Side-chain preferences of a nanobody modelled against a FliG domain

A phenylalanine, lying in a loop just ahead of two consecutive aspartates, was the most distinctive residue of the site studied here. It belonged to the target, a FliG C-terminal domain-containing protein, and was surrounded by a mixture of nonpolar and acidic side chains. All structures were computed, and the effects on binding, however plausible, were predictions rather than measurements.

The target sequence was: MSDLVDFEDLRDLDGSDLRAVLDQVSTEQLLSAMAGTPPGLRRLLLTKLSSSSAVQLEAQINAYGTVSFESAKNAQRALVDALCRLSRAGQVAFDDPEDMVA

The starting nanobody was: QVQLVESGGGLVQAGGSLRLSCAASGFSKIYAALYWYRQAPGKEREWVAAIALLLGETRYADSVKGRFTISRDNAKNTVYLQMNSLKPEDTAVYYCNVRTRPGSGPLQDYWGQGTQVTVSA

The two are predicted to dock like this:
């Protein structure tokens, strides 16, 4: 488990990277994480998705209802872990040519 | 707004240690890396160490491997450079540098003001 990145840092992902991260977890994990997300952050994340995806996900979140704090935090941790897995795999990366200072 | 503030420089005897700090805030950690550079009098600025801010992977110049360690405290938004077994040739102004790419925009490059490290024989 990485303590270097928080769930709130997902706000900084571009839309395609965010979509990739969300696709790494189960629907139940995704809905639990989003249902436990403060409304402002949730809206920001939804704006990064396509209009149709955002509408569908928002409807699913609303239908899912409330979640316990613990369930939401566990699901949010799964999304952070997914971000880290994708980054290790090179699918979410910072490509700085000077990172290879010889 | 991006802020980079170095501290921890000073005068130390050869063989001694110092820990530099870079308080670094105002940028995304997802698409960013933090670098330490140094510049001795009359010399070109040279890269010393780097840390990728998402996963924390580190890299070092050959001249400092085994002696310097870069790390960070995410809660304090601070990156450290622990410098051990210091030599007179480590004497330089040390700079914190952040490179970041917000969204799909161009690479952005930020520098601190520098902190002096002097290693006496």
């Amino acid at each position: 488990m990485s303590d270097l990145v928080d769930f709130e840092d997902l706000r900084d992902l571009d839309g395609s990277d965010l979509r990739a991260v969300l696709d790494q977890v189960s629907t139940e994990q995704l809905l639990s994480a989003m249902a436990g997300t403060p409304p402002g952050l949730r809206r920001l994340l939804l704006t990064k998705l396509s209009s149709s995806s955002a509408v569908q996900l928002e409807a699913q979140i609303n239908a899912y209802g409330t979640v316990s704090f613990e369930s939401a935090k566990n699901a949010q941790r799964a999304l952070v872990d997914a971000l880290c897995r994708l980054s290790r795999a090179g699918q979410v990366a910072f490509d700085d040519p000077e990172d290879m200072v010889a | 707004q991006v802020q980079l503030v170095e501290s921890g420089g000073g005068l130390v005897q050869a063989g001694g240690s110092l820990r530099l700090s870079c308080a670094a805030s105002g940028f995304s950690k997802i698409y960013a890396a933090l670098y330490w550079y140094r510049q001795a009098p009359g010399k070109e600025r040279e890269w010393v160490a780097a840390i990728a801010l998402l996963l924390g992977e580190t890299r070092y110049a050959d001249s400092v491997k085994g002696r310097f360690t870069i790390s960070r405290d995410n809660a304090k938004n601070t990156v450290y450079l622990q410098m051990n077994s210091l030599k007179p040739e480590d004497t330089a102004v040390y700079y914190c540098n952040v490179r970041t790419r917000p969204g799909s925009g161009p690479l952005q490059d930020y520098w601190g003001q520098g902190t002096q490290v002097t290693v006496s024989a």

Residues were numbered sequentially along each chain, without an antibody numbering scheme. In the starting model, the target's Phe94 was met by the binder's Ala33, Arg101 and Leu107. The binder's first recognition loop, CDR1, lay along target residues Asp9 to Asp17, while Leu54 and Leu55 of CDR2 reached the helix bearing the target's Leu83 and Ser87. Each candidate was built from, and compared with, the best design so far, termed the working design.

The first candidate combined S28T and R59G and was predicted to bind far more weakly than the starting design. The binder's Ser28, in CDR1, had rested against the target's Asp12, whereas Arg59, in CDR2, had no stable partner. No reliable pose emerged, so crowding by the threonine methyl group could not be distinguished from loosening of the backbone by glycine. Both replacements were discarded.

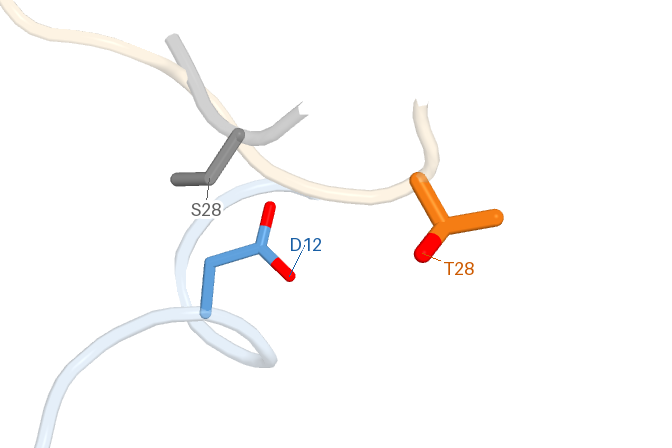
S28T is shown with the variant laid onto the earlier pose, the old side chain in gray, the new one in orange and the target's Asp12 in blue. Throughout, dashed lines are the polar contacts of just the one model drawn; the text goes by what most predictions agree on, which may be fewer bonds.

With A52I and L107Y, the binder was expected to engage the target more readily. In CDR2, Ala52 had made no lasting contact, but the longer isoleucine reached the target's Phe94 and Pro97, both suitable nonpolar partners. In CDR3, position 107 left Phe94 for the target's Asp95, where tyrosine hydrogen-bonded to the backbone. The binder's Arg101 also exchanged Phe94 for a salt bridge with the target's Asp14. The pair entered the working design, their separate contributions unresolved.

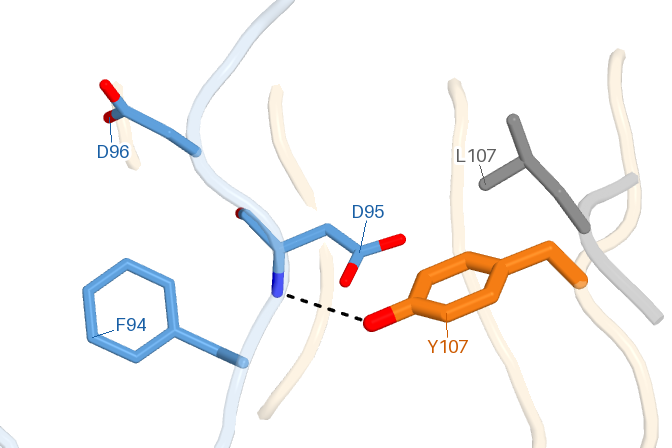
L107Y is shown with the target's Phe94, Asp95 and Asp96.

Predicted binding strength for Y35I seemed level with that of the working design. Tyr35, at the end of CDR1, had by then come to lie against the target's Pro97, and isoleucine met the target's Val101 instead. One nonpolar contact apparently substituted for another, and tyrosine was retained.

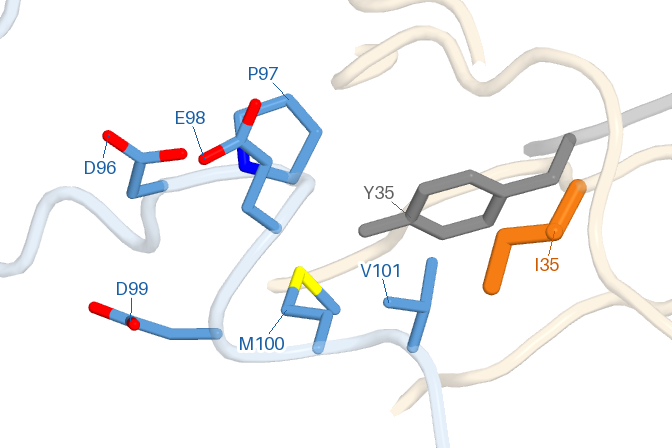
Y35I is shown beside target residues Asp96 to Val101.

Given P102R, the model anticipated improved binding. Proline at this CDR3 position had no steady partner, whereas arginine lay against the target's Asp12 and formed a salt bridge with it. A long, positively charged side chain suited this acidic stretch, and either its reach or its charge could have helped. The replacement was carried forward.

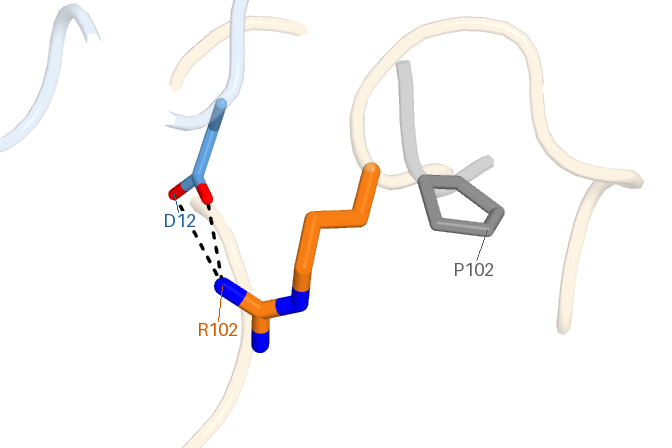
P102R is shown with the target's Asp12.

The candidate bearing S28N and Y31W was computed to bind much more weakly. In CDR1, Ser28 had hydrogen-bonded to the target's Asp12, while Tyr31 had lain against the target's Leu13 and hydrogen-bonded to Asp17 and the backbone of Asp14. Both new residues were larger, and tryptophan lacked the hydroxyl group, so this polar network may have been disrupted. No dependable pose was available to check this, and neither was kept.

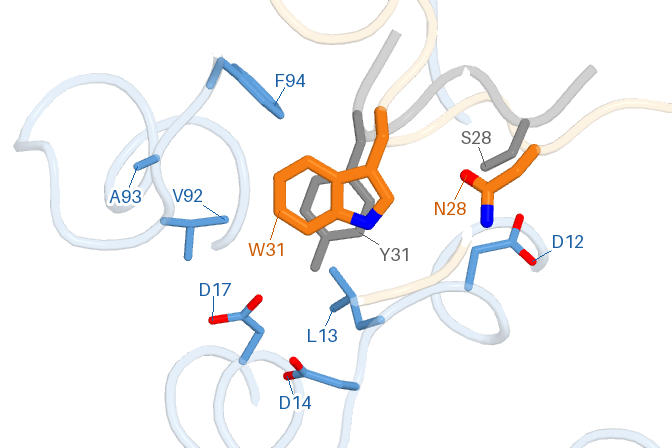
Y31W and S28N are shown with the target's Asp12, Leu13, Asp14, Asp17 and Val92 to Phe94.

Carrying S28Y alone, the binder was predicted to associate less readily. Tyrosine still touched the target's Asp12 but lost the hydrogen bond made by serine, and the binder's Arg102 lost its salt bridge to the same aspartate. Contacts gained elsewhere did not compensate. The ring was probably too bulky for this closely surrounded carboxylate, and serine remained.

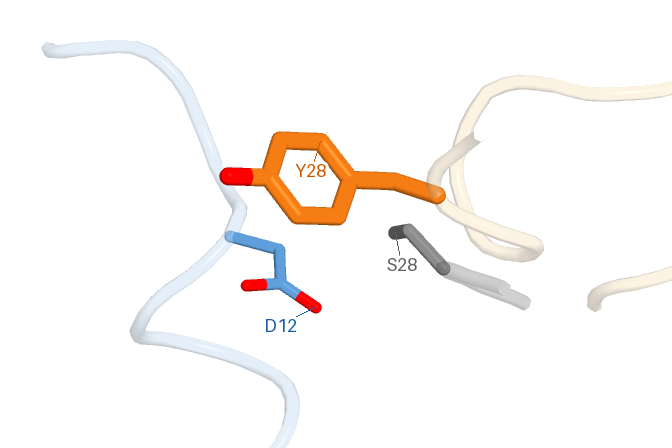
S28Y is shown with the target's Asp12.

For R102L with Y107T, modelled binding strength appeared about equal to that of the working design. In CDR3, Leu102 stayed against the target's Asp12 without a salt bridge, and Thr107 hydrogen-bonded to the target's Asp95 itself, where tyrosine had bonded to its backbone. Unless the two changes offset each other, the earlier gain at position 102 may have owed as much to covering Asp12 as to charge. The pair was not adopted.

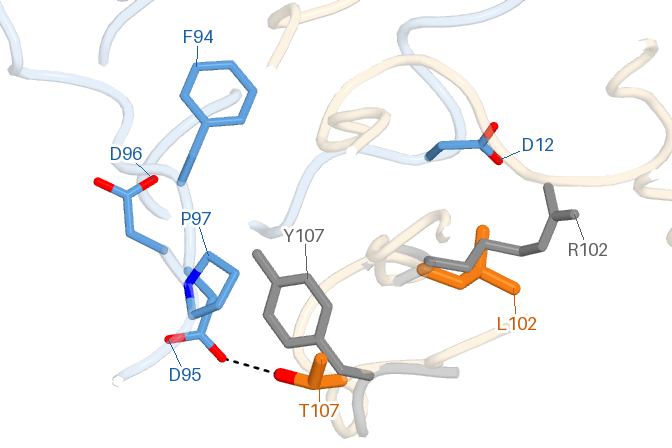
Y107T and R102L are shown with the target's Asp12 and Phe94 to Pro97.

Given Y31G and L54F, the expectation was for greatly diminished binding. Glycine removed the CDR1 side chain that had engaged the target's Leu13, Asp14 and Asp17. Phenylalanine placed a rigid ring in CDR2 where leucine had fitted among the target's Val5, Leu83 and Phe94. Either could have been responsible, as the complex could not be modelled with confidence, and both were dropped.

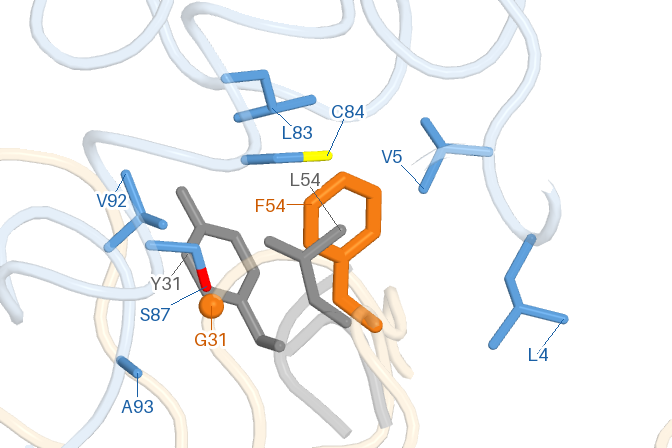
L54F and Y31G are shown with the target's Leu4, Val5, Leu83, Cys84, Ser87, Val92 and Ala93.

The Y35W candidate and the working design were predicted to bind about equally. The binder's Tyr35 now lay against the target's Met100, and the broader tryptophan covered Pro97 as well. The binder's Arg59 also gained a salt bridge with the target's Asp96. These extra contacts brought no evident benefit, suggesting a tolerant position, and tyrosine stayed.

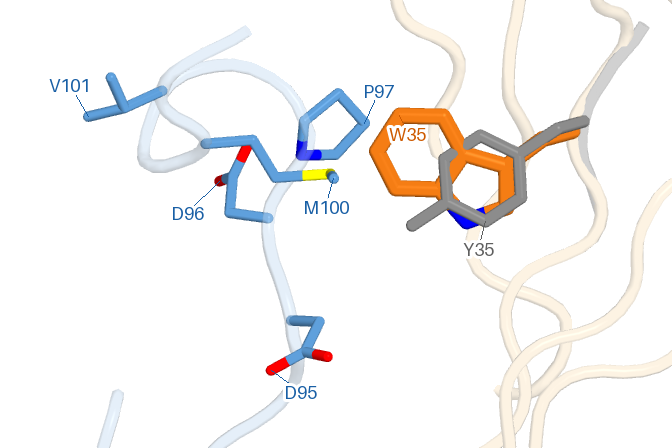
Y35W is shown with the target's Asp95, Asp96, Pro97, Met100 and Val101.

After I52F, the binder was expected to engage the target much as before. Isoleucine in CDR2 had rested on the target's Phe94, but phenylalanine found no consistent partner, so no aromatic pairing arose. The contacts did not explain why this loss cost so little. Isoleucine was kept.

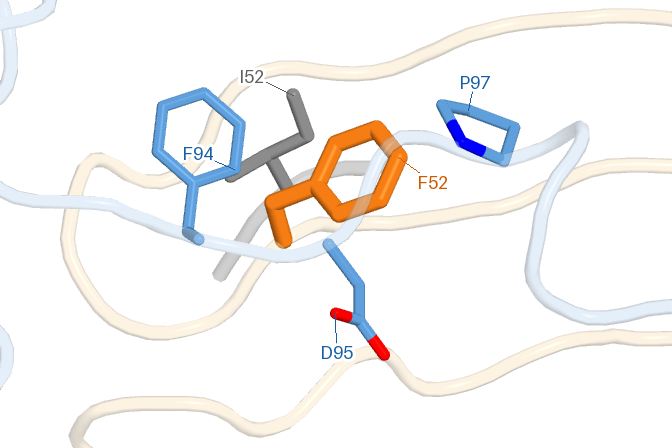
I52F is shown with the target's Phe94, Asp95 and Pro97.

Computed binding strength for A33V with L54I seemed higher than for the working design. Ala33 in CDR1 was no longer in steady contact, and valine just grazed the target's Asp95 and Pro97. In CDR2, Ile54 kept leucine's target partners, Val5, Leu83 and Phe94, while the binder's Tyr31 and Ile52 gained the target's Val92 and Pro97, respectively. A snugger nonpolar fit was a plausible cause, though neither replacement could be credited alone. Both were carried forward.

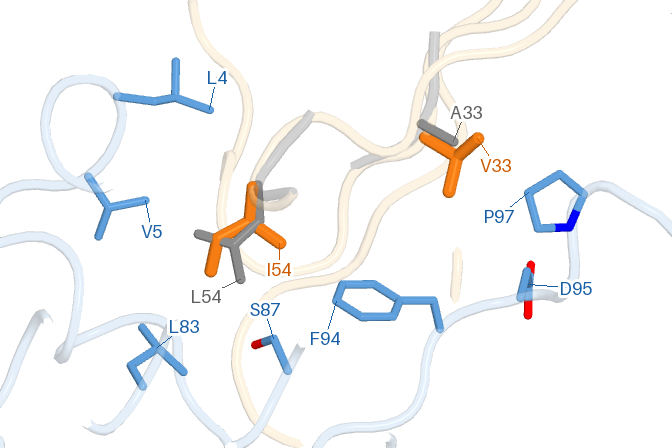
L54I and A33V are shown with the target's Leu4, Val5, Leu83, Ser87, Phe94, Asp95 and Pro97.

Given I30W and R102K, the model pointed to sharply diminished binding. Ile30 in CDR1 had touched the target's Asp9 and Leu13, whereas tryptophan extended among Val5, Leu13, Leu83, Ser87, Val92 and Phe94. It may have intruded on the space used by the binder's Ile54, which lost contact with Leu83. Lys102 in CDR3, although still positive, only brushed the target's Asp12 and formed no salt bridge. The candidate was set aside.

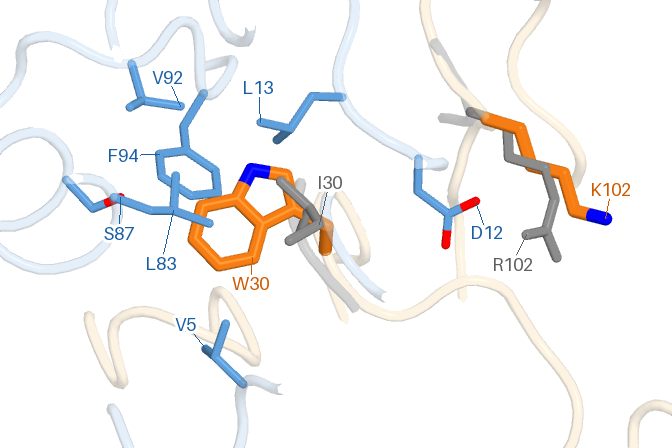
I30W and R102K are shown with the target's Val5, Asp12, Leu13, Leu83, Ser87, Val92 and Phe94.

The V33I candidate was modelled as binding about as tightly as the working design. The added carbon in CDR1 turned glancing contacts with the target's Asp95 and Pro97 into fuller ones, but the binder's Arg99 lost its salt bridge to Asp95. Gain and loss may have cancelled, and valine was retained.

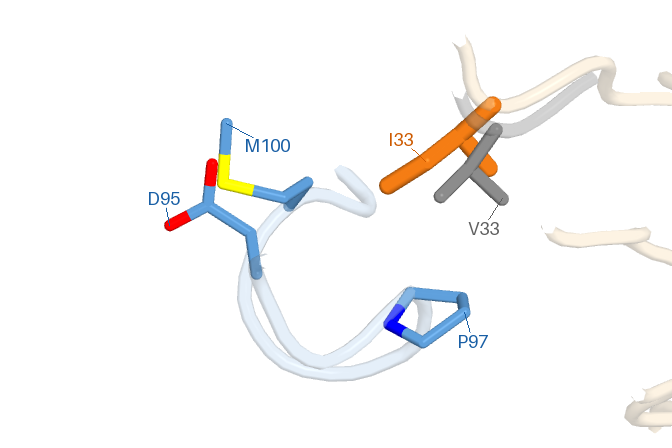
V33I is shown with the target's Asp95, Pro97 and Met100.

With I30V and Y31F in CDR1, the binder was predicted to associate far less readily. Val30 kept the target's Asp9 but exchanged Leu13 for Asp12 and Leu83. Phe31 preserved nonpolar contact with the target's Leu13 and Val92 but, lacking a hydroxyl, made neither hydrogen bond to Asp14 or Asp17. The binder's Arg101 also lost its salt bridge to Asp14. The missing hydroxyl was a likely cause, although it was not tested alone, and neither replacement was kept.

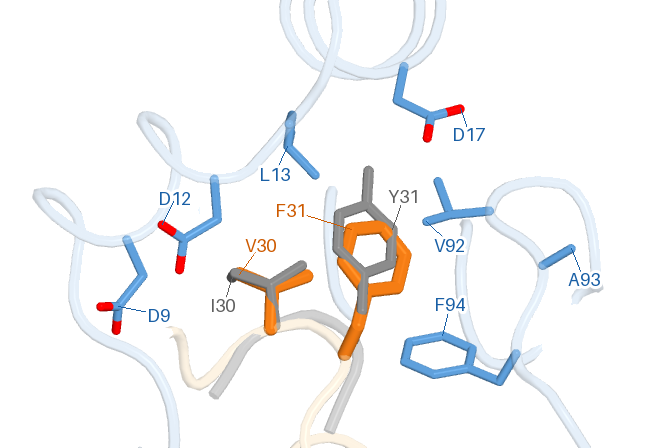
Y31F and I30V are shown with the target's Asp9, Asp12, Leu13, Asp17 and Val92 to Phe94.

Predicted binding strength for Y31E with L53W seemed far below that of the working design. Glutamate brought a negative charge to the CDR1 position that had bonded to the target's Asp14 and Asp17, where repulsion would be expected. Tryptophan enlarged a CDR2 residue that had only skimmed the target's Leu4. Without a trustworthy pose these explanations remained conjectural, and the pair was rejected.

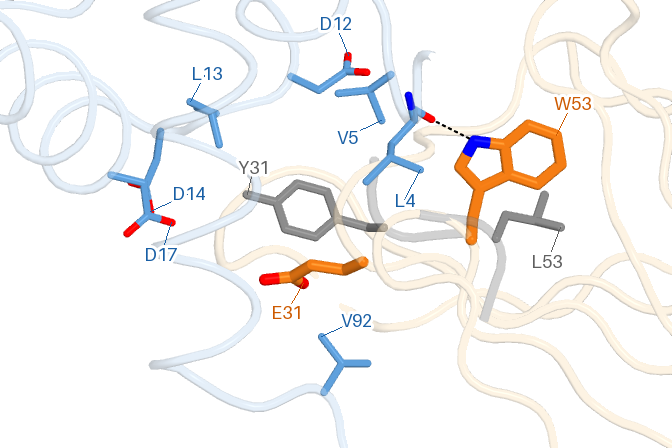
Y31E and L53W are shown with the target's Leu4, Val5, Asp12, Leu13, Asp14, Asp17 and Val92.

Given Y107T alone, the model expected essentially unaltered binding. Tyrosine in CDR3 had lain against the target's Asp95, which the shorter threonine scarcely reached, and the binder's Arg99 lost its salt bridge there. The ring therefore seemed dispensable, though it stayed in the working design.

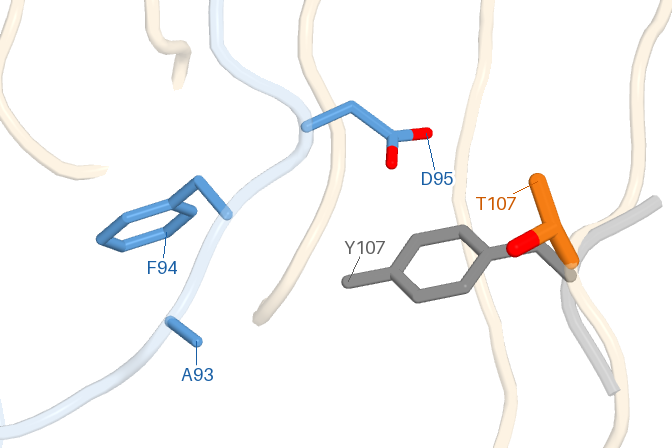
Y107T is shown with the target's Ala93, Phe94 and Asp95.

The candidate with R101Q and Y107R, both in CDR3, was computed to bind far more weakly. Arg101 had formed salt bridges with the target's Asp14 and Asp17, whereas neutral glutamine moved to the target's Asp95 and hydrogen-bonded to its backbone. Arg107 gave up tyrosine's contact with Asp95 and found no regular partner. Since position 107 had tolerated threonine, the lost bridges were the likelier cause, though arginine at 107 may also have interfered. Both were discarded.

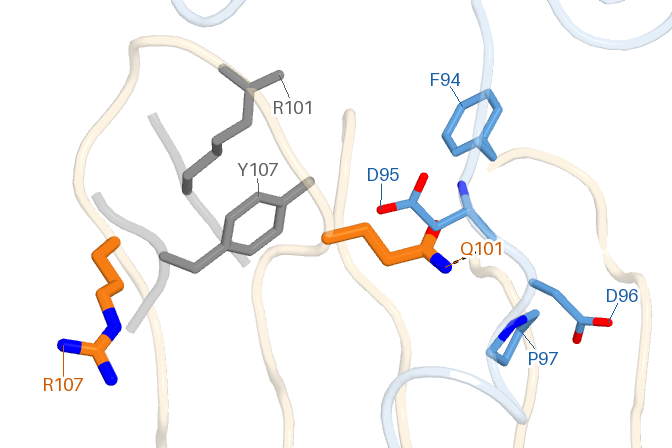
R101Q and Y107R are shown with the target's Phe94 to Pro97, the old binder laid onto the new pose.

Bearing Y35L and I54L, the binder was expected to engage the target more readily. In CDR1, Leu35 gave up tyrosine's contacts with the target's Pro97 and Met100 and only grazed Val101. The restored Leu54 in CDR2 kept the target's Val5 and Phe94 but not Leu83. Meanwhile the binder's Tyr31 and Leu55 gained Phe94, and its Val33 reached Met100. The benefit may thus have come from neighbouring residues settling more closely, and the two replacements were adopted together.

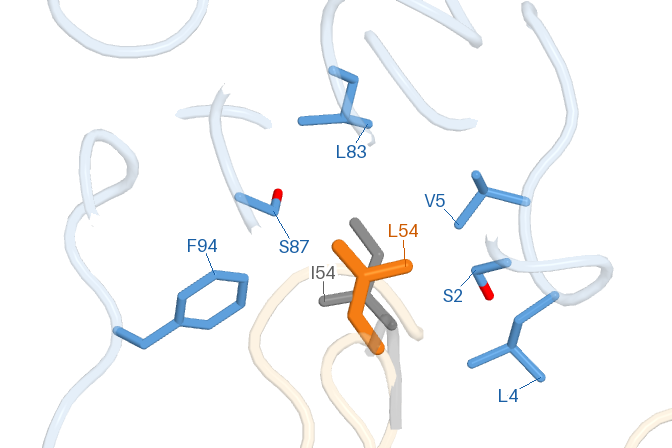
I54L is shown with the target's Ser2, Leu4, Val5, Leu83, Ser87 and Phe94.

Modelled binding strength for G103P with S104A, in CDR3, seemed much lower than for the working design. Gly103 had formed a backbone-to-backbone hydrogen bond with the target's Asp12. Proline, which has no amide hydrogen and stiffens a loop, lost that bond despite touching Asp12, Leu13 and Asp14. Position 104 hardly met the target's Asp14 as either serine or alanine, making proline the more probable cause. Neither was retained.

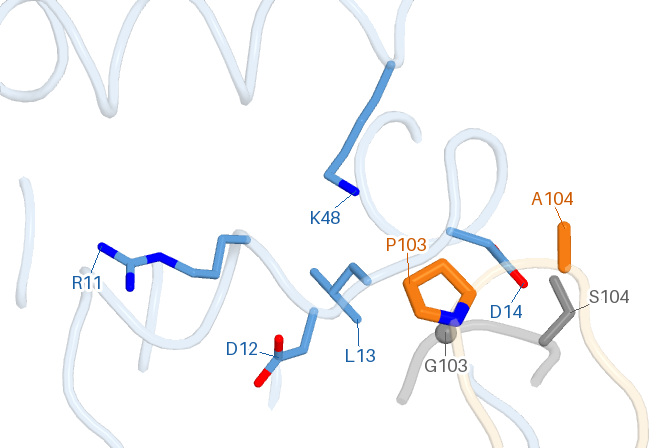
G103P and S104A are shown with the target's Arg11 to Asp14 and Lys48.

The best design overall carried A33V, Y35L, A52I, P102R and L107Y. Its interface was modelled with confidence, and it was predicted to bind far better than the starting nanobody.

Its sequence was: QVQLVESGGGLVQAGGSLRLSCAASGFSKIYAVLLWYRQAPGKEREWVAAIILLLGETRYADSVKGRFTISRDNAKNTVYLQMNSLKPEDTAVYYCNVRTRRGSGPYQDYWGQGTQVTVSA

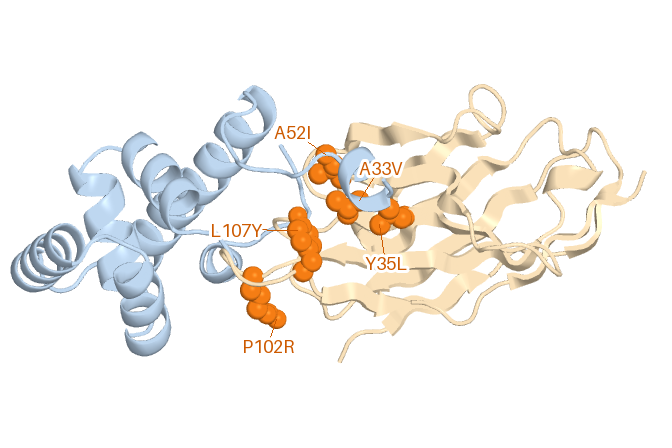
The whole final complex is shown with the target in pale blue, the binder in pale orange and the side chains that differ from the start as orange spheres.

Taken together, the predictions favored a binder that matched two kinds of target surface. Against the acidic stretch from Asp12 to Asp17, they favored hydrogen-bonding and positively charged groups on the binder: a small serine at 28, tyrosine at 31, arginine at 101 and glycine at 103 with its backbone free to bond. Arginine at 102 improved on proline, although leucine was tolerated there alongside Y107T. Every candidate that replaced Tyr31 fared far worse, but each carried a second replacement, so its importance remained an inference.

Around the target's Val5, Phe94, Pro97 and Met100, the predictions favored medium-sized aliphatic side chains at binder positions 30, 33, 52, 54 and 55. Binder positions 35 and 107 were more permissive, and a large ring was needed at neither. The changes to avoid, on this computed and often paired evidence, were added bulk at 28 or 30, loss of the hydroxyl or introduction of an acid at 31, loss of the charge at 101 and proline at 103.